Researcher: The target is a DM2 domain-containing protein from Magnetovibrio sp., possibly just one domain of it, and the binder is a nanobody.

Target sequence: MTSEMEPVGDFTLQFEGLINSLNNIKSQITVLQQQIKNMERNAKKEYKTLKKEVDKNKNKGNKNPSGFAKPTKVTDDLCKFMNREEGSEIARTDVTKALIHYIESNNLQNSENKKIIMPDEKLKTLLGLDEKKEVTLTYFNLQKYMNKHFFTNKKPLETVVIE

Starting nanobody: QLQLQESGPGLVKPSETLSLTCTVSGGSISADFTAWGWIRQPPGKGLEWIGDILADGGTDYNPSLENRVTISVDTSKNQFSLKLSSVTAADTAVYYCARLDLASAGGGEYDVRGQGTLVTVSS

This is the structural model for those sequences.
Amino acid sequence: MTSEMEPVGDFTLQFEGLINSLNNIKSQITVLQQQIKNMERNAKKEYKTLKKEVDKNKNKGNKNPSGFAKPTKVTDDLCKFMNREEGSEIARTDVTKALIHYIESNNLQNSENKKIIMPDEKLKTLLGLDEKKEVTLTYFNLQKYMNKHFFTNKKPLETVVIE
Amino acid sequence: QLQLQESGPGLVKPSETLSLTCTVSGGSISADFTAWGWIRQPPGKGLEWIGDILADGGTDYNPSLENRVTISVDTSKNQFSLKLSSVTAADTAVYYCARLDLASAGGGEYDVRGQGTLVTVSS
């Protein structure tokens, strides 16, 4: 028996064809939406990178950076502490970040007051803290004990006469 | 919220000393990992770094100015100051005080800056 509702007919096939086409378009739209999101994310990343580089170049051409953020000669003891070659130039800001990391990673903070530092032997040697000195080390006064490690072009406050 | 405010005379005669004070509010001048700086911008020119100071008195000055500049801290008043001696018309600029976070990841950037004060050197 030949079907009168022919393959030409078709009415059911037309509806199924349209539904399939709509599903295909929906899938394509989903892919495009994902591509747009990825492009936006990448464009934002590139814009931030380029703007940072432009700002860095602009500042470099029009002003000196802060002296504490500028790499400077440091002592060999500090180079060794930082795992850098002797003669390296290191900015105070980089040293400060490394000290914070070292103190936190080795649990050198007082458990009752996290601003008080309980130095280990390596840190005591770096800072010049002998057992004969009773110093309460804090994040505030840490910088004072680090000053000796930085060879900046400072004017001496006065000539110190050693006995 | 940390705020910085410059104060001082807006007009200084040639050969005299320019003196500015920065008042820190919303935070302590003795805060951990903090340096305080002065920068200036002459008319039509870029920013020029003058110097930085730690609250414990460590300083670093721009070599071109170091023999004329003194930066100091008064922790009791939560202030730091700039003195620039023997001024000339070339020292006319907008002067800014600023804070540097020594622990930050950015290189050389002050994270808080005052509004600036114009100082004119004129007879």
């Amino acid at each position: 028996m030949t079907s009168e509702m022919e393959p030409v007919g078709d009415f059911t096939l037309q509806f199924e064809g349209l539904i399939n086409s709509l599903n295909n378009i929906k899938s394509q739209i989903t892919v495009l939406q994902q591509q747009i999101k990825n492009m936006e994310r990448n464009a934002k990343k590139e814009y931030k990178t380029l703007k940072k580089e432009v700002d860095k170049n602009k500042n470099k051409g029009n002003k000196n950076p802060s002296g504490f953020a500028k790499p400077t000669k440091v002592t060999d003891d500090l180079c060794k502490f930082m795992n850098r070659e002797e003669g390296s130039e290191i900015a105070r800001t980089d040293v400060t970040k490394a000290l914070i990391h070292y103190i936190e990673s080795n649990n050198l903070q007082n458990s009752e007051n996290k601003k008080i530092i309980m130095p280990d032997e390596k840190l005591k040697t770096l800072l010049g803290l002998d057992e004969k000195k009773e110093v309460t080390l804090t994040y505030f006064n840490l910088q004072k004990y680090m000053n000796k490690h930085f060879f900046t072009n400072k004017k001496p406050l006065e000539t110190v006469v050693i006995e | 919220q940390l705020q910085l405010q410059e104060s001082g005379p807006g007009l200084v005669k040639p050969s005299e000393t320019l003196s500015l004070t920065c008042t820190v509010s919303g935070g302590s001048i003795s805060a951990d990992f903090t340096a305080w700086g002065w920068i200036r911008q002459p008319p039509g020119k870029g920013l020029e770094w003058i110097g930085d100071i730690l609250a414990d008195g460590g300083t670093d000055y721009n070599p071109s100015l170091e023999n004329r500049v003194t930066i100091s801290v008064d922790t009791s008043k939560n202030q730091f100051s700039l003195k620039l001696s023997s001024v000339t018309a070339a020292d006319t600029a907008v002067y800014y005080c600023a804070r540097l976070d020594l622990a930050s990841a950015g290189g050389g950037e002050y994270d808080v800056r005052g509004q600036g004060t114009l100082v004119t050197v004129s007879s």

What does the site look like?

Modeller: On the target, helices contribute residues including Thr96, Ile100, Gln143 and Asn147. Loops supply the Ser66, Gly67 and Phe68 stretch, the aromatic pair Tyr139 and Phe140, and a polar segment around Lys154. Numbering runs sequentially along each chain, without an antibody scheme. All structures and effects on binding here are computed rather than measured.

Researcher: What happens with binder Asp52 to Asn in CDR2, together with Leu102 to Ile in CDR3?

Modeller: The pair is predicted to be deleterious. One swap removes a charge and the other moves a branch nearer the backbone. Neither this variant nor the starting design docks reliably, so contacts cannot explain the result.

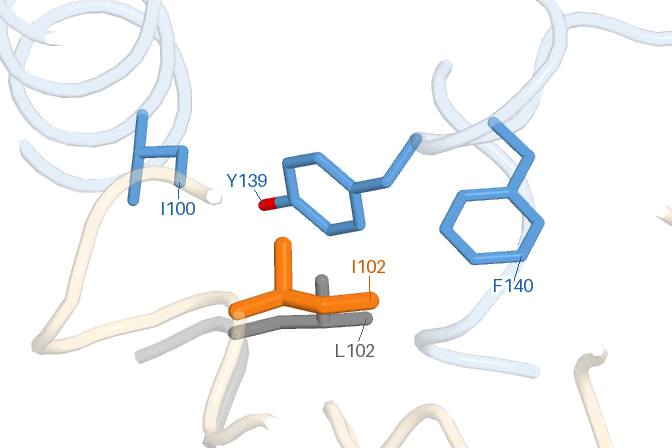
Binder Leu102 to Ile near target Ile100, Tyr139 and Phe140, with the old binder overlaid on the new pose, the old side chain gray, the new orange and target residues blue. Only one of the repeated predictions is pictured each time, with dashes for its possible hydrogen bonds; the description keeps to bonds found in a majority of the models.

Researcher: And Asp32 to Arg, in the binder's CDR1?

Modeller: That is predicted to be neutral. The charge reverses, but the nanobody's placement stays uncertain, and the starting design remains the current lead.

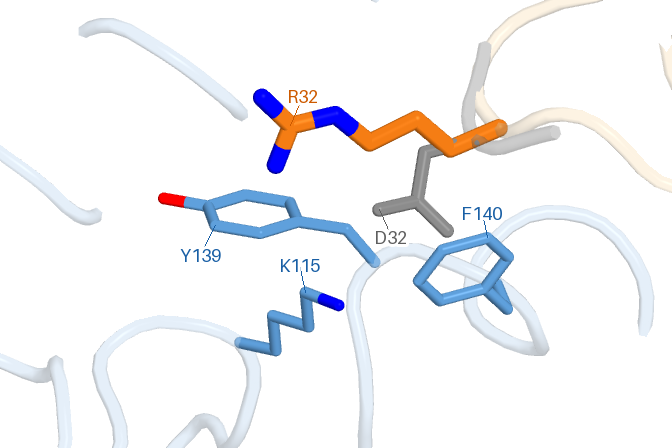
Binder Asp32 to Arg, with target Lys115, Tyr139 and Phe140.

Researcher: What about Ile53 to Val with Asp60 to Glu, both in CDR2?

Modeller: This too is predicted to be neutral, and neither swap is kept. Both preserve the side chain's character while changing its length, and there is still no dependable pose to interpret.

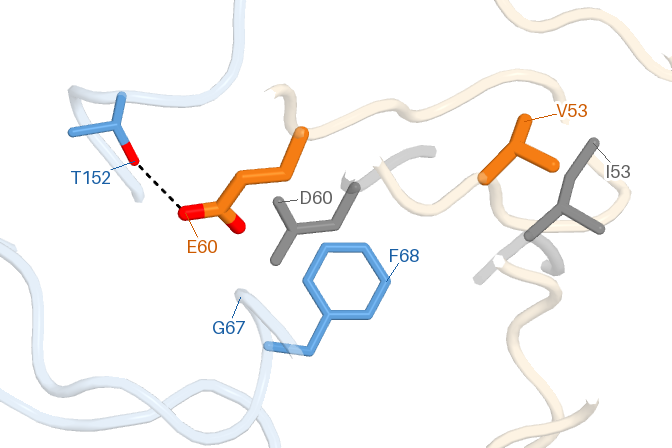
Binder Asp60 to Glu and Ile53 to Val, with target Gly67, Phe68 and Thr152.

Researcher: How does Ala105 to Tyr in CDR3 fare?

Modeller: It gives a poorer predicted binder than the start. A methyl group becomes a large aromatic side chain, but with the docking unresolved, I cannot say what that ring meets.

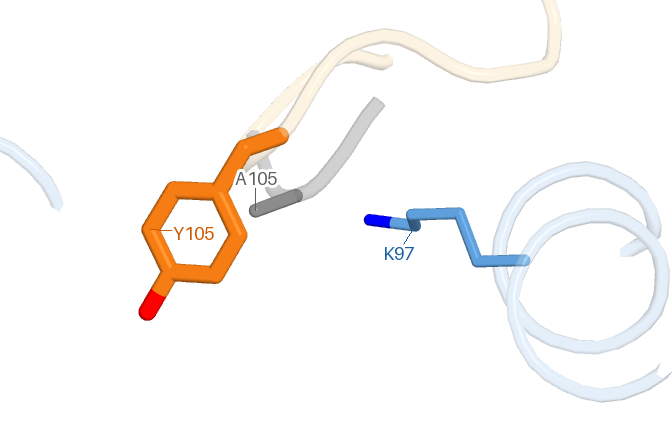
Binder Ala105 to Tyr, with target Lys97.

Researcher: And Ala35 to Leu in CDR1?

Modeller: The variant is expected to be a weaker binder, so alanine stays. The extra hydrophobic bulk does not settle the pose, and the cause of the loss is unclear.

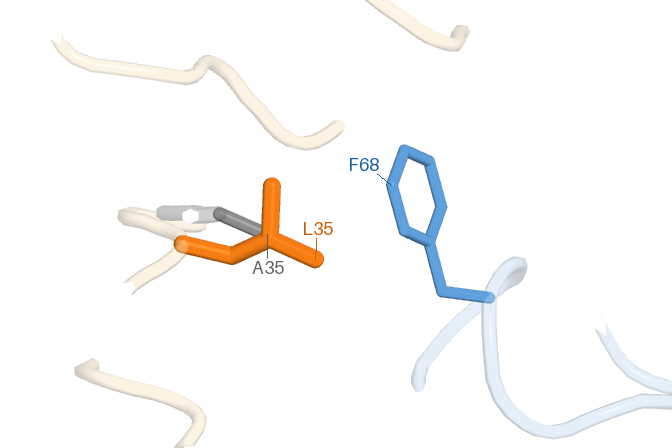
Binder Ala35 to Leu, with target Phe68.

Researcher: What of Asp101 to Ser plus Gly108 to Met in CDR3?

Modeller: Together they are predicted to be deleterious. The loop gives up a charge and a flexible glycine, though no trustworthy contacts show whether either matters. The starting design is still the current lead.

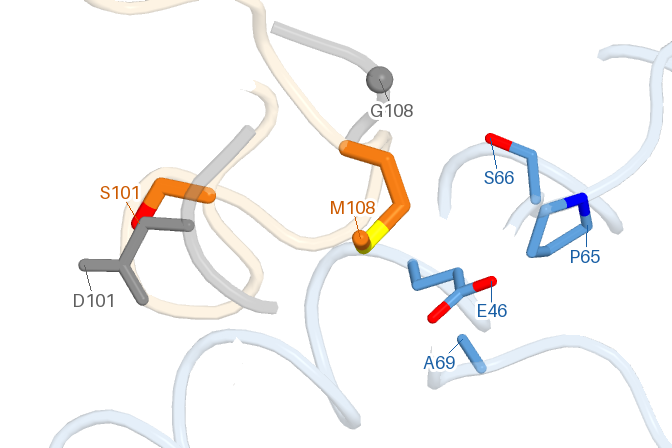
Binder Gly108 to Met and Asp101 to Ser, with target Glu46, Pro65, Ser66 and Ala69, and the old binder overlaid on the new pose.

Researcher: What does Asp60 to Val in CDR2 do?

Modeller: It is predicted to be beneficial, and this variant becomes the current lead. The nanobody now takes a well-defined pose, with its Val60 resting against target Gly67 and Phe68. A glycine and a phenyl ring offer a carboxylate little in return for the water it would shed, whereas valine can cover them cheaply. That may be why glutamate, which keeps the charge, brings no gain in the earlier pair.

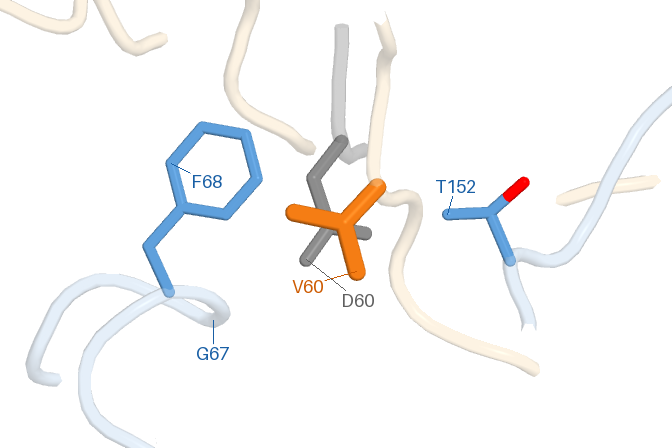
Binder Asp60 to Val, with target Gly67, Phe68 and Thr152.

Researcher: On that background, what about Ser30 to Gly in CDR1?

Modeller: The swap is predicted to be neutral and is not carried forward. Binder Ser30 lies against target Phe140, while glycine only grazes it, suggesting that this small contact contributes little.

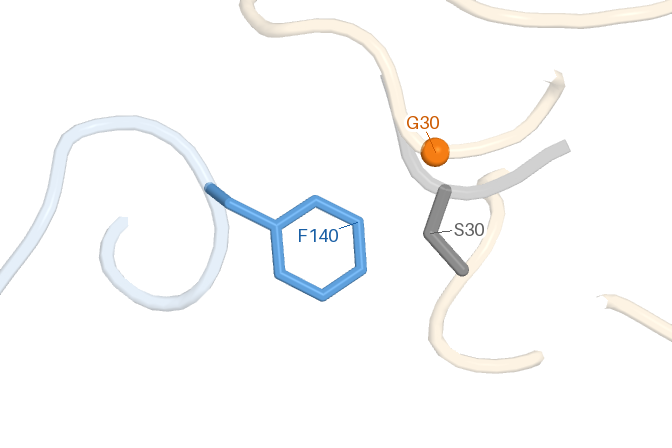
Binder Ser30 to Gly, with target Phe140.

Researcher: And Phe33 to Leu in CDR1, with Thr59 to Tyr in CDR2?

Modeller: This is a better predicted binder, and both swaps join the current lead. Binder Leu33 keeps the packing against target Ile100 and Tyr139 but no longer reaches Thr96. Binder residue 59 stays peripheral, brushing target Phe68 instead of Thr152, Asn153 and Lys154. Elsewhere, binder Asp56 leaves target Phe140, and binder Gly108 loses a backbone hydrogen bond to target Ser66.

These losses do not explain a gain. Leucine may fit the hydrophobic patch more comfortably, but this variant cannot separate the two swaps.

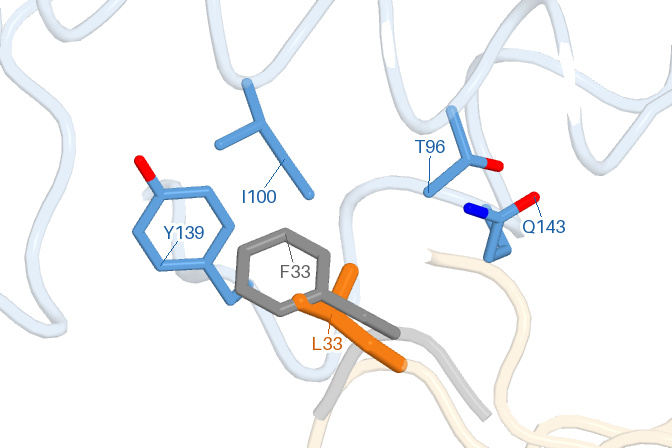
Binder Phe33 to Leu, with target Thr96, Ile100, Tyr139 and Gln143.

Researcher: How about Leu100 to His in the binder's CDR3?

Modeller: That variant is expected to be a weaker binder, so leucine stays. Binder Leu100 packs against target Ser66 and Phe68. Histidine holds on to Ser66 and hydrogen-bonds to it, but loses Phe68. Binder Trp49 also comes off Ser66, while binder Gly108 regains its bond there and binder Tyr59 meets target Lys154. Nonpolar cover for the target's Phe68 ring seems to be worth more than these additions.

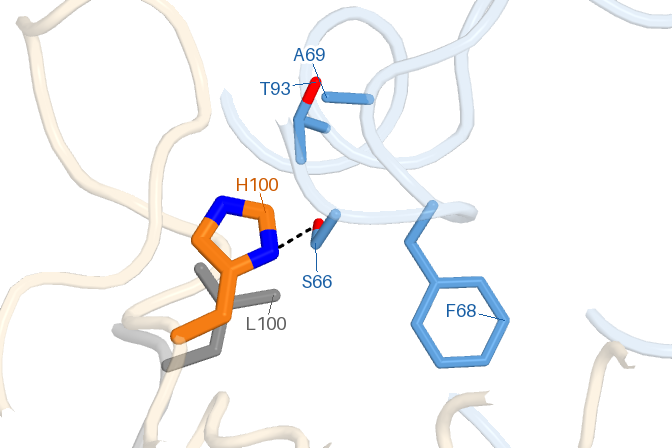
Binder Leu100 to His, with target Ser66, Phe68, Ala69 and Thr93.

Researcher: What comes of Ala35 to Tyr in CDR1 with Ala103 to Leu in CDR3?

Modeller: The combination is predicted to be deleterious and is dropped. Binder Tyr35 keeps alanine's contact with target Phe68, reaches Thr93 and hydrogen-bonds to Thr96. Binder Leu103 only skims target Ile100, where alanine also skims Thr96 and Lys97. The pose shifts, and despite some new contacts, binder Leu100 and Leu102 both lose target Phe68.

Since leucine at binder position 35 is also unfavorable, there may be room only for a small residue, although the swap at 103 could share the blame.

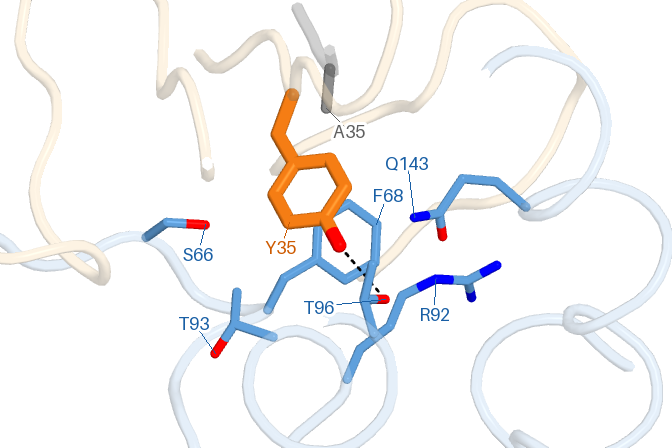
Binder Ala35 to Tyr, with target Ser66, Phe68, Arg92, Thr93, Thr96 and Gln143.

Researcher: And Gly58 to Val in CDR2?

Modeller: It is expected to make a stronger binder, which becomes the current lead. Glycine hardly reaches target Phe68 and Asn147, whereas valine sits against the target helix at Gln143, Lys144 and Asn147. Even polar side chains have carbon stems that offer packing surface, and valine plausibly fills a gap beside them. Binder Asp56 also returns to target Phe140, while binder Leu102 loses target Thr96.

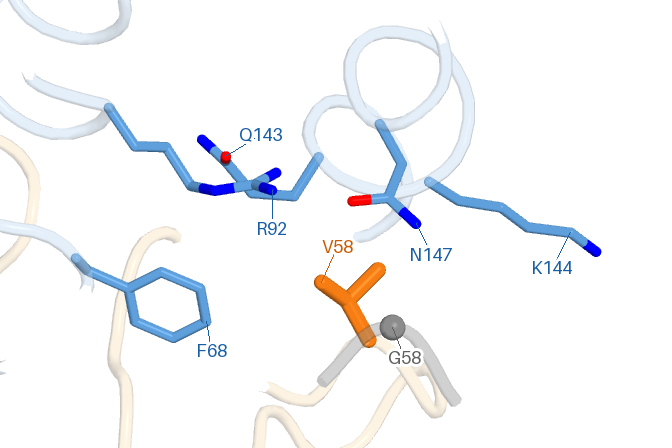
Binder Gly58 to Val, with target Phe68, Arg92, Gln143, Lys144 and Asn147.

Researcher: What about Leu33 to Tyr in CDR1 alongside Leu102 to Glu in CDR3?

Modeller: That is a far poorer predicted binder, and the current lead stands. Binder Tyr33 adds target Thr96 to the contacts with Ile100 and Tyr139. Binder residue 102 trades packing on target Phe68 and Gln143 for Arg92, Thr93 and Thr96, with hydrogen bonds to Thr96 and Gln143. Binder Val58 also loses target Gln143 and Lys144. Replacing a hydrophobic partner of Phe68 with a charge is probably costly, but the larger ring at 33 may contribute too.

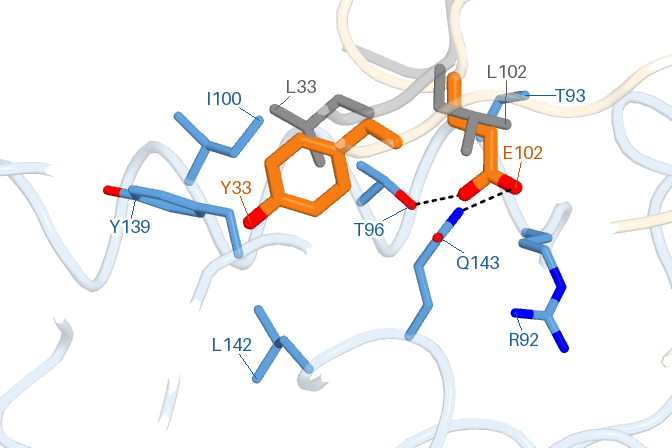
Binder Leu102 to Glu and Leu33 to Tyr, with target residues including Arg92, Thr96, Ile100, Tyr139 and Gln143.

Researcher: What if binder Leu33 to Phe restores the original residue, with nothing else changed?

Modeller: The reversal is predicted to be deleterious, so Leu33 stays. Phenylalanine keeps target Ile100 and Tyr139, and both it and binder Leu102 regain target Thr96. This isolates position 33: in this background leucine is preferred despite touching less, perhaps because a rigid ring crowds the patch.

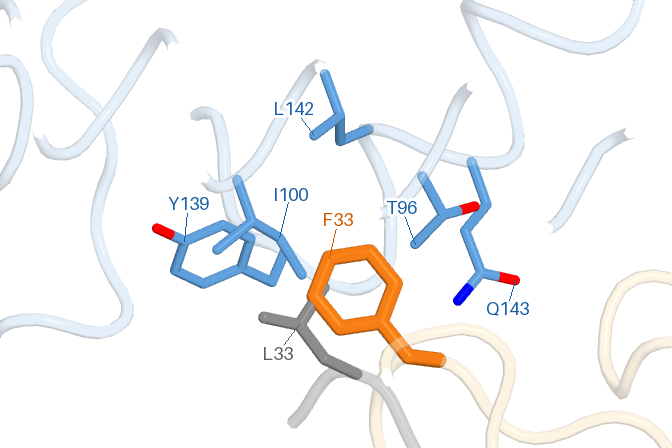
Binder Leu33 to Phe, with target Thr96, Ile100, Tyr139, Leu142 and Gln143.

Researcher: How do Tyr61 to Glu in CDR2 and Tyr110 to Arg in CDR3 fare?

Modeller: They are predicted to be beneficial together, and both enter the current lead. Binder Tyr61 has no consistent partner, but Glu61 lies against target Lys154 and forms a salt bridge with it. Binder Tyr110 packs against target Ser66, whereas arginine, a versatile donor, hydrogen-bonds to that serine's side chain and backbone.

The pose shifts as well. Binder Asp52 moves its hydrogen bond from target Ser66 to the Phe68 backbone, binder Asp56 leaves target Phe140 to bond with Asn147, and binder Val58 exchanges target Gln143 for Asn153. Better polar pairing may explain the gain, but neither swap can take sole credit.

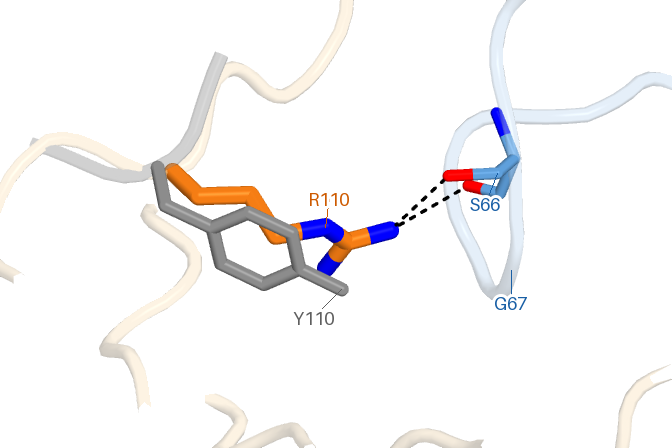
Binder Tyr110 to Arg, with target Ser66 and Gly67, and the old binder overlaid on the new pose.

Researcher: And Ile53 to Phe in CDR2 with Glu109 to Asn in CDR3?

Modeller: This variant is expected to be a much weaker binder and is set aside. Binder Ile53 and Glu109 only graze target Phe68 and Asn62, respectively; Phe53 packs against target Leu157, and Asn109 closes in on Asn62. The pose moves, however. Binder Asp56 and Val58 find other partners while losing target Asn147 and Asn153, and binder Ser30 leaves target Phe140. The rearrangement may outweigh the local gains, though which swap drives it is unclear.

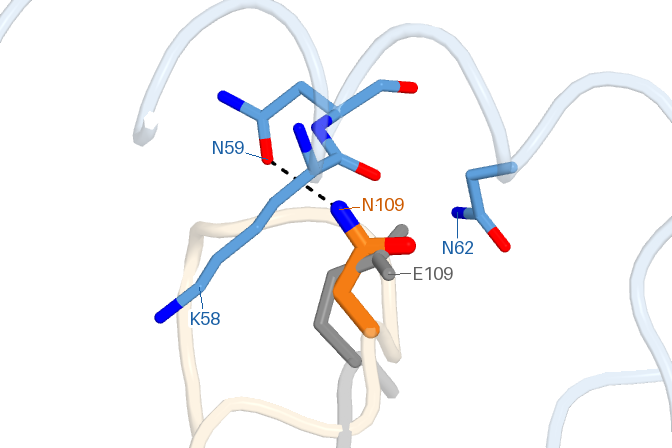
Binder Glu109 to Asn, with target Lys58, Asn59 and Asn62.

Researcher: Which design comes out best overall?

Modeller: The one carrying Phe33 to Leu, Gly58 to Val, Thr59 to Tyr, Asp60 to Val, Tyr61 to Glu and Tyr110 to Arg. It is a far better predicted binder than the start, with a confidently modelled interface.

Final nanobody: QLQLQESGPGLVKPSETLSLTCTVSGGSISADLTAWGWIRQPPGKGLEWIGDILADGVYVENPSLENRVTISVDTSKNQFSLKLSSVTAADTAVYYCARLDLASAGGGERDVRGQGTLVTVSS

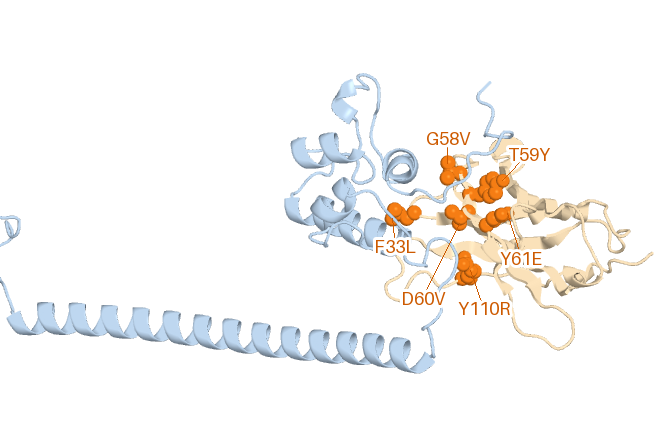
The whole final complex, with the target pale blue, the binder pale orange and side chains that differ from the start as orange spheres.

Researcher: So what does this target want from a binder?

Modeller: The predictions favor a largely nonpolar surround for target Phe68, supplied by binder Ala35, Leu54, Val60, Leu100 and Leu102. Single swaps support valine over aspartate at binder position 60, leucine over histidine at 100, valine over glycine at 58 beside target Asn147, and leucine over phenylalanine at 33 against target Ile100 and Tyr139.

Around that core they favor matched polar partners: binder Glu61 for target Lys154 and binder Arg110 for target Ser66, supported only as a pair. Binder Asp52 and Asp56 add hydrogen bonds, and binder Asp32 forms a salt bridge with target Lys115, though their individual worth in this pose is untested.

They disfavor bulk at binder position 35, aromatic rings at 33, and polar or charged replacements for the CDR3 leucines beside target Phe68. Extra hydrogen bonds do not rescue the variants that give up packing on that ring.